Q: What surface does the binder cover on this target, an HTH marR-type domain-containing protein from Alphaproteobacteria?

A: A largely nonpolar patch formed by several helices, nearby loops and the N-terminal stretch. The binder, a 65-residue minibinder, lays its first helix across it, with some contact from its second. All structures and binding effects here, however believable, are computed rather than measured.

Q: These are the starting sequences.

Target: MSNGSAFRNAVLSGTFTYTPRPDPVPADLRMSWGLAVLLLALLYSKGKKSNFQKLQFLAHSVRLPEGREEVRGLLAGQYRPSEVSVRVEPSLNRAVSLAYGLKLVKIERGVSVTLTDSGKTTAEAIAKAGDLLEEELKFLREVAPRVTDILMKRVWRLEDLI

Binder: SEEEEERRRERRRLRRYYRTFFRVMGIVLKPAIAENPDDEEAKEALNALKASRAEFLKLVEEEDQ

Structure prediction before any mutation:
Amino acid sequence: MSNGSAFRNAVLSGTFTYTPRPDPVPADLRMSWGLAVLLLALLYSKGKKSNFQKLQFLAHSVRLPEGREEVRGLLAGQYRPSEVSVRVEPSLNRAVSLAYGLKLVKIERGVSVTLTDSGKTTAEAIAKAGDLLEEELKFLREVAPRVTDILMKRVWRLEDLI
Amino acid sequence: SEEEEERRRERRRLRRYYRTFFRVMGIVLKPAIAENPDDEEAKEALNALKASRAEFLKLVEEEDQ
Repeated sequence: MSNGSAFRNAVLSGTFTYTPRPDPVPADLRMSWGLAVLLLALLYSKGKKSNFQKLQFLAHSVRLPEGREEVRGLLAGQYRPSEVSVRVEPSLNRAVSLAYGLKLVKIERGVSVTLTDSGKTTAEAIAKAGDLLEEELKFLREVAPRVTDILMKRVWRLEDLI
Repeated sequence: SEEEEERRRERRRLRRYYRTFFRVMGIVLKPAIAENPDDEEAKEALNALKASRAEFLKLVEEEDQ
């Protein structure tokens, strides 16, 4: 994949324009929001590194105020991981593909995602422009370093795999 | 009315997504251009992004009047 080709196709296609009344949020907008969330989640994770399970959990949890408060309660021990509802966010998968094609992340063994130097610089720039993502940035800064693989196994119910 | 309030909420949400899109994509694209200044496709993408942003800002301004 050439550098930035997926990004260029989305922008250069000429299909992306603001309209006052699009009924669904356009997929490109959801993907770009997912890209911001991805980079911020990695920025605040140990070693600027995470995995798909953690990233999907964070992407789902950050969307709405209720999801953010649910995770804060979970981390505070207010209920068990099995009581948390999670869903895969398809826009995050597209955001990971775009970030990889733009060389903002590395992907190892098909599951581990790490910021490159360029990815770190980009994530920091997004964080500084965070007045558009204030609540999301606050949540990810607080929560991303506290999400563990053990917690993910319980939330995604992977402990039952034999 | 309830319908009018829902439309205002949807408009605010949509504008927030567009502002995020233009800011994030600009931040992402500029390093790509800096690393390869001969990349005409990346320059075209940046110009298209700027034009789309300008149109967006004009439409938002008109909606607020």

Each swap alters the binder and is compared with the running best. What happens with p.Arg23Gln, where the arginine lies against target Ala129 and Leu132?

A: The variant is predicted to bind more weakly, and it has no reliable placement on the target. Glutamine may lack the reach to cover those residues.

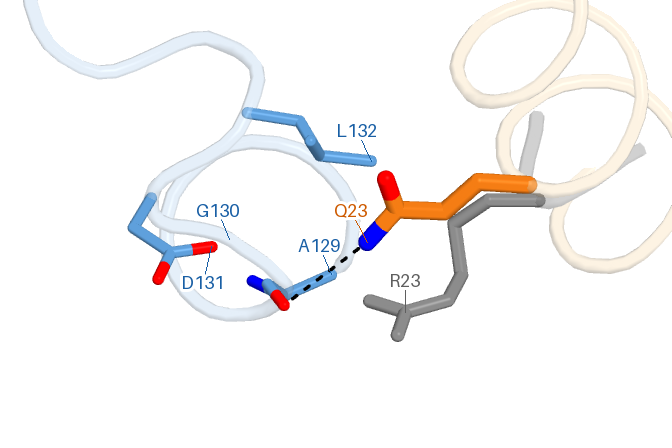
The p.Arg23Gln swap near target Ala129 and Leu132, with the old side chain gray, the new one orange and target residues blue. Only one of the repeated predictions is pictured each time, with dashes for its possible hydrogen bonds; the discussion ignores those that don't recur across predictions.

Q: Binder Phe22 rests on target Phe16. What does p.Phe22Ile do?

A: Predicted binding is far weaker, with no trustworthy pose. Isoleucine is also hydrophobic, but probably cannot replace a flat ring meeting another ring.

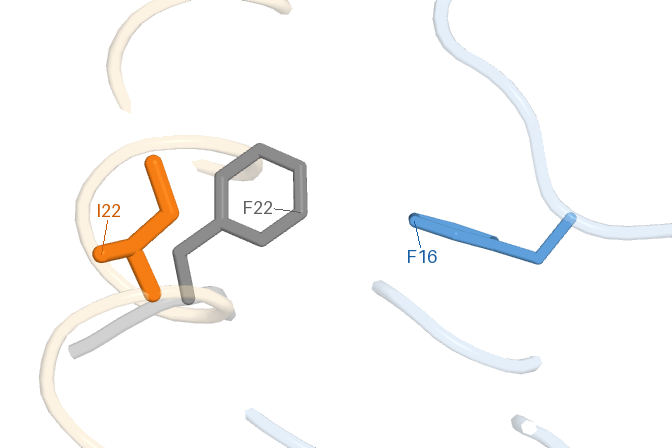
The p.Phe22Ile swap beside target Phe16, overlaid on the earlier design's pose.

Q: And p.Tyr17Lys, where the tyrosine sits against target Val25 and Trp33?

A: This one is expected to bind more weakly, and its position is uncertain. A flexible, charged chain seems a poor substitute for a ring on these nonpolar neighbors.

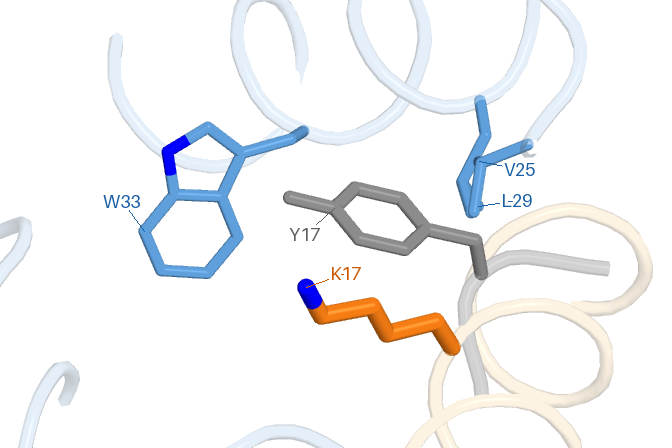
The p.Tyr17Lys swap with target Val25, Leu29 and Trp33.

Q: Binder Arg15 only grazes target Tyr18. How does p.Arg15Lys fare?

A: It is predicted to bind more weakly, without a dependable pose. The charge is preserved, and so faint a contact does not explain the loss.

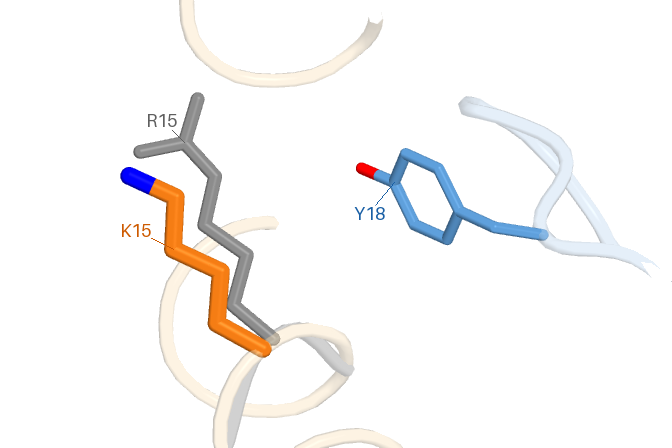
The p.Arg15Lys swap beside target Tyr18, overlaid on the earlier design's pose.

Q: What about p.Ile27Tyr? The isoleucine nestles against target Ala125 and Ile126.

A: The model has it binding much more weakly and cannot place it with confidence. Tyrosine may be too bulky to fit against that target helix.

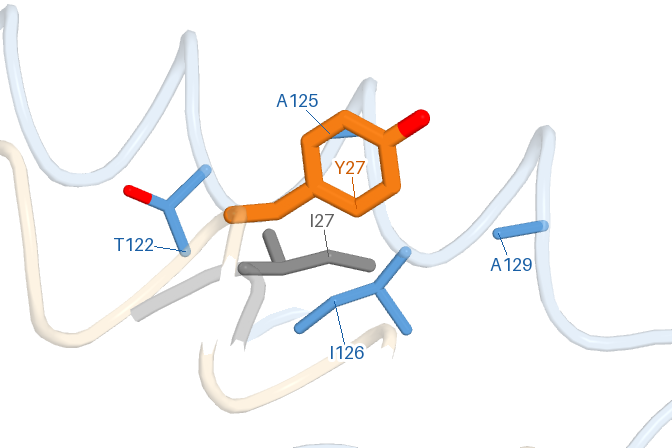
The p.Ile27Tyr swap with target Thr122, Ala125, Ile126 and Ala129.

Q: Binder Met25 contacts target Phe7 and Ser32. What comes of p.Met25Ile?

A: A large drop in predicted binding, and no settled pose. Methionine's long, pliable chain likely fits where a shorter, branched one cannot. The starting design remains the running best.

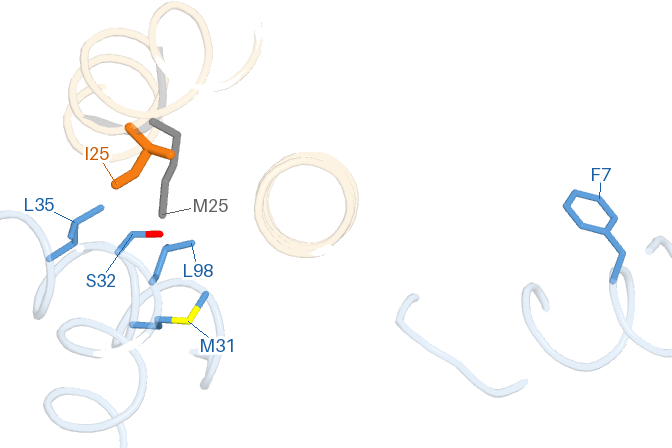
The p.Met25Ile swap with target Phe7, Ser32 and Leu35.

Q: This round brings p.Pro31Gln. The proline, in the first helix, just brushes target Thr122.

A: The variant is predicted to bind more tightly and becomes the running best. Gln31 lies against target Thr121, while binder Tyr18, Ala45 and Leu49 pick up target Thr17, Arg8 and Val11, respectively. Proline lacks the backbone NH that helices use for hydrogen bonding, so removing it may let the helix settle better.

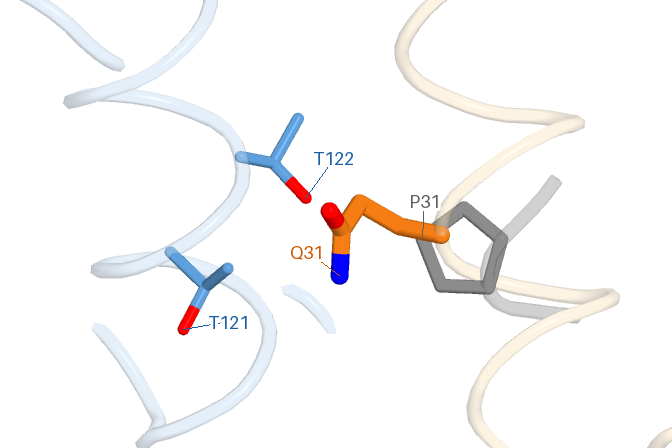
The p.Pro31Gln swap beside target Thr121 and Thr122.

Q: Binder Tyr18 now touches target Thr17, Tyr18 and Leu29, and hydrogen-bonds to the Thr17 backbone. What does p.Tyr18Phe do?

A: Binding is predicted to weaken. The ring keeps those neighbors, but the hydrogen bond disappears, as does binder Glu44's contact with target Leu12. The missing hydroxyl is the likely cause.

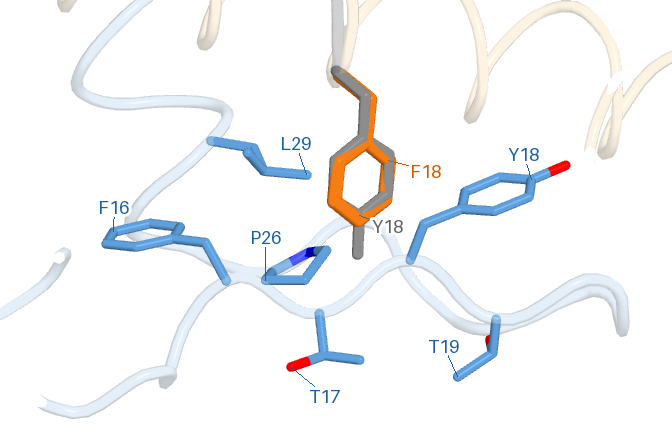
The p.Tyr18Phe swap with target Thr17, Tyr18 and Leu29.

Q: And p.Thr20Val, where the threonine leans on target Trp33?

A: It is predicted to bind far more tightly, and joins Gln31 in the running best. Val20 touches both Trp33 and Leu133 of the target. Binder Tyr18 gains target Phe16 and binder Phe21 gains target Val11, though the Glu44 contact is lost here too. Valine has threonine's shape with a methyl replacing the hydroxyl, which probably suits this greasy spot.

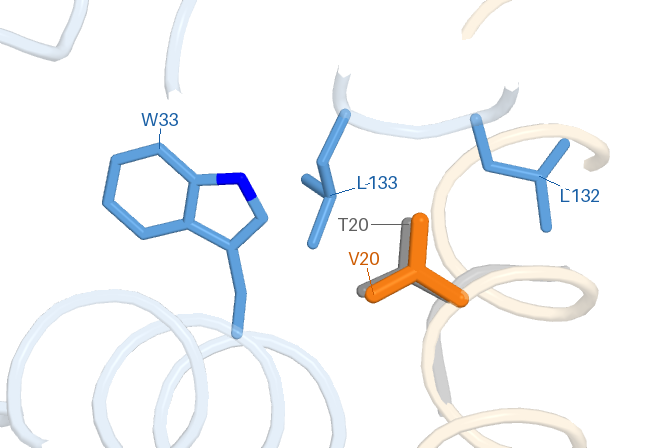
The p.Thr20Val swap with target Trp33, Leu132 and Leu133.

Q: Binder Val24 makes only light contact with target Ser32, Leu35, Ala36 and Ile126. What follows from p.Val24Leu?

A: Much weaker binding is predicted. Leucine presses more fully on the same residues, but binder Tyr18 loses target Phe16. The extra bulk may wedge the helix away from a better fit.

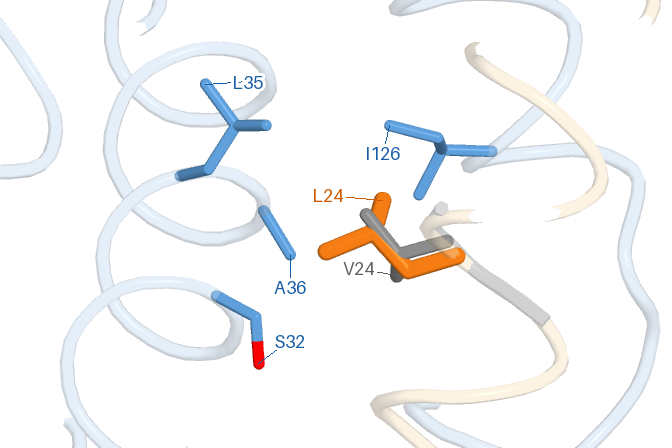
The p.Val24Leu swap among target Ser32, Leu35, Ala36 and Ile126.

Q: What of p.Glu10Asp? The glutamate has no consistent partner on the target.

A: Predicted binding hardly moves, so the running best stands. Asp10 skims target Pro22 with the same charge, apparently changing little.

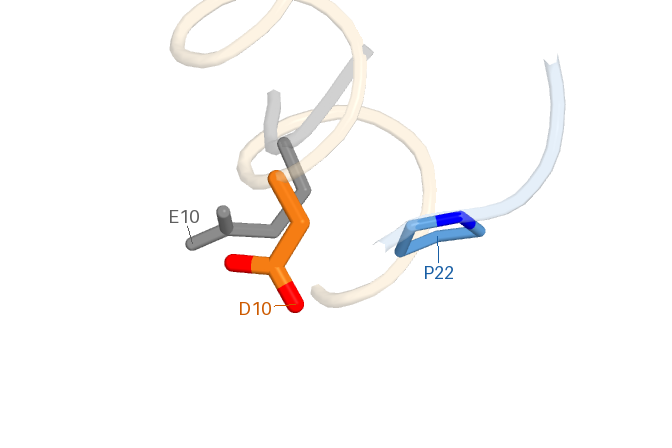
The p.Glu10Asp swap near target Pro22.

Q: How about p.Tyr18Leu? The binder's tyrosine touches target Phe16, Thr17, Tyr18 and Leu29, and still bonds to the Thr17 backbone.

A: The design is expected to bind far more weakly. Leu18 retains only target Leu29, the binder shifts, and its Met25 loses target Phe7. Together with the phenylalanine result, this suggests that both ring and hydroxyl contribute.

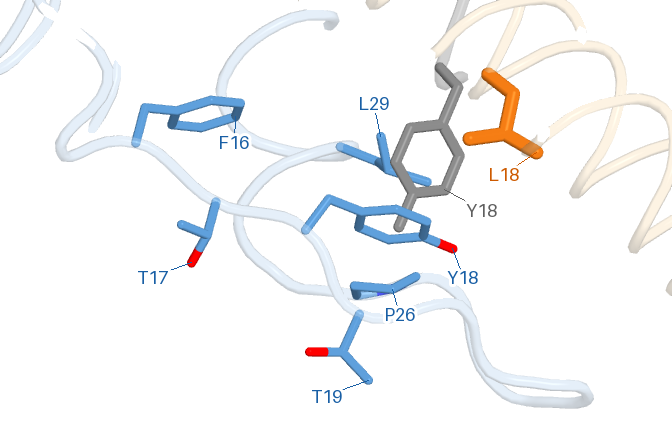
The p.Tyr18Leu swap with target Phe16, Thr17, Tyr18 and Leu29.

Q: On the binder's second helix, Phe56 meets target Tyr18. What does p.Phe56Trp bring?

A: It is predicted to bind about as tightly, and is not kept. The larger ring only grazes that tyrosine, hinting that this contact matters little.

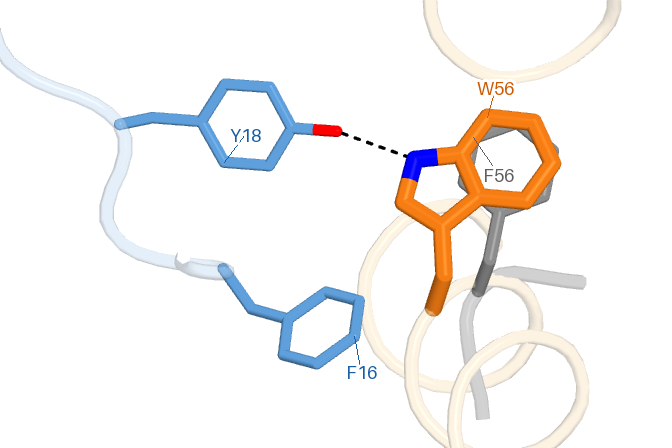
The p.Phe56Trp swap near target Phe16 and Tyr18.

Q: And p.Asp39Asn, in a binder loop, where the aspartate makes no lasting target contact?

A: The predicted strength is essentially unchanged, and Asp39 stays. Asparagine finds no steady partner either, so the charge seems unimportant here.

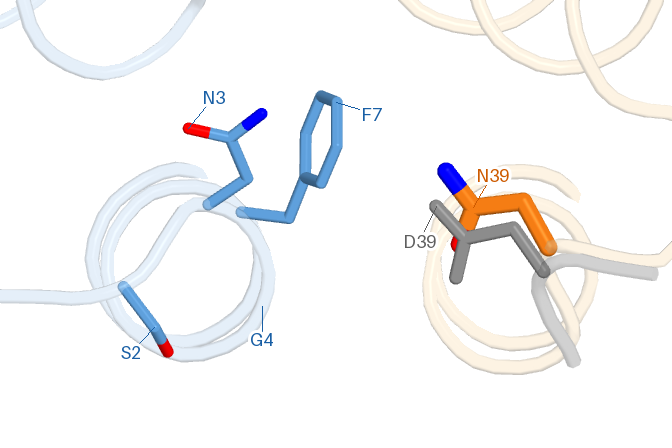
The p.Asp39Asn swap with target Ser2, Asn3, Gly4 and Phe7.

Q: Binder Ala32 also lacks a regular contact. What happens with p.Ala32Val?

A: The two versions are predicted to bind similarly, so alanine remains. Val32 brushes target Leu102, and binder Gln31 replaces Glu35 in hydrogen-bonding to target Ser118, plausibly an even trade.

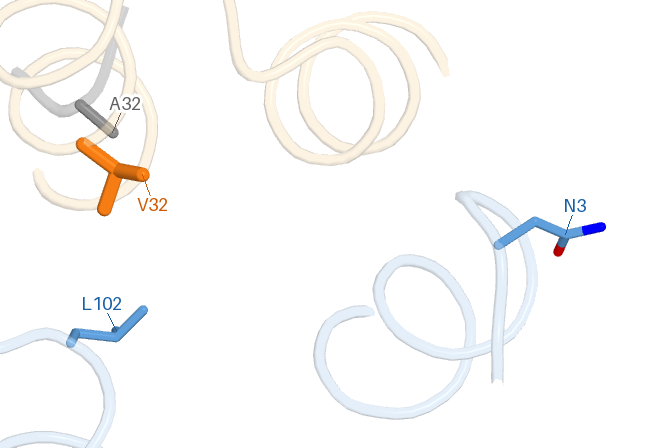
The p.Ala32Val swap near target Asn3 and Leu102.

Q: Binder Arg16 forms a salt bridge with target Glu136 and a hydrogen bond to the backbone of target Leu132. What does p.Arg16Trp do?

A: The variant is predicted to bind more tightly and becomes the running best. Trp16 gives up the salt bridge but still bonds to that backbone, and rests against target Trp33, Leu133 and Glu136. Covering nonpolar surface while retaining a hydrogen-bond donor probably outweighs the lost charge pair.

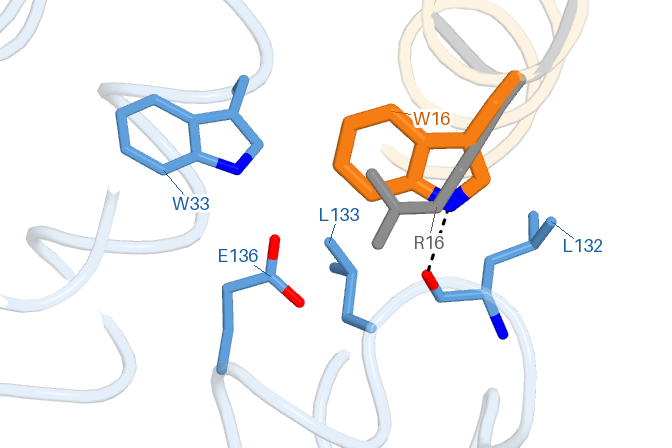
The p.Arg16Trp swap with target Trp33, Leu132, Leu133 and Glu136.

Q: Which design is best overall?

A: The one carrying p.Arg16Trp, p.Thr20Val and p.Pro31Gln. It is predicted to bind far more tightly than the start, with a confidently modelled interface.

Its sequence: SEEEEERRRERRRLRWYYRVFFRVMGIVLKQAIAENPDDEEAKEALNALKASRAEFLKLVEEEDQ

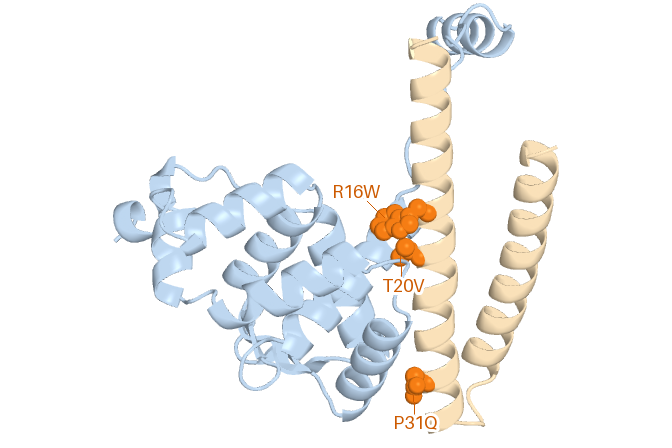
The final complex, with the target pale blue, the binder pale orange and side chains that differ from the start as orange spheres.

Q: What does this target want from a binder?

A: The predictions favor an interface carried by the first helix. Around target Trp33 and Leu133, they favor nonpolar valine at binder position 20 and, at 16, a large ring that can donate a hydrogen bond. Binder Tyr17 and Phe21 add aromatic cover over target Leu29, although Phe21 is untested. Arginine is preferred at 23, reaching target Ala129 and Leu132, and at 15, for unclear reasons.

Tyr18 and Phe22 of the binder also look worth keeping, though their earlier contacts with the target's N-terminal stretch are not evident in the final model. Elsewhere, shape appears decisive: small valine at binder position 24, flexible methionine at 25 by target Ser32, and isoleucine at 27 against target Ala125 and Ile126.

The predictions argue against extra bulk at binder positions 24 and 27, isoleucine at 22 or 25, lysine at 17, a hydroxyl at 20, and proline rather than glutamine at 31. Positions 10, 32, 39 and 56 tolerate the conservative swaps tried, with no clear gain.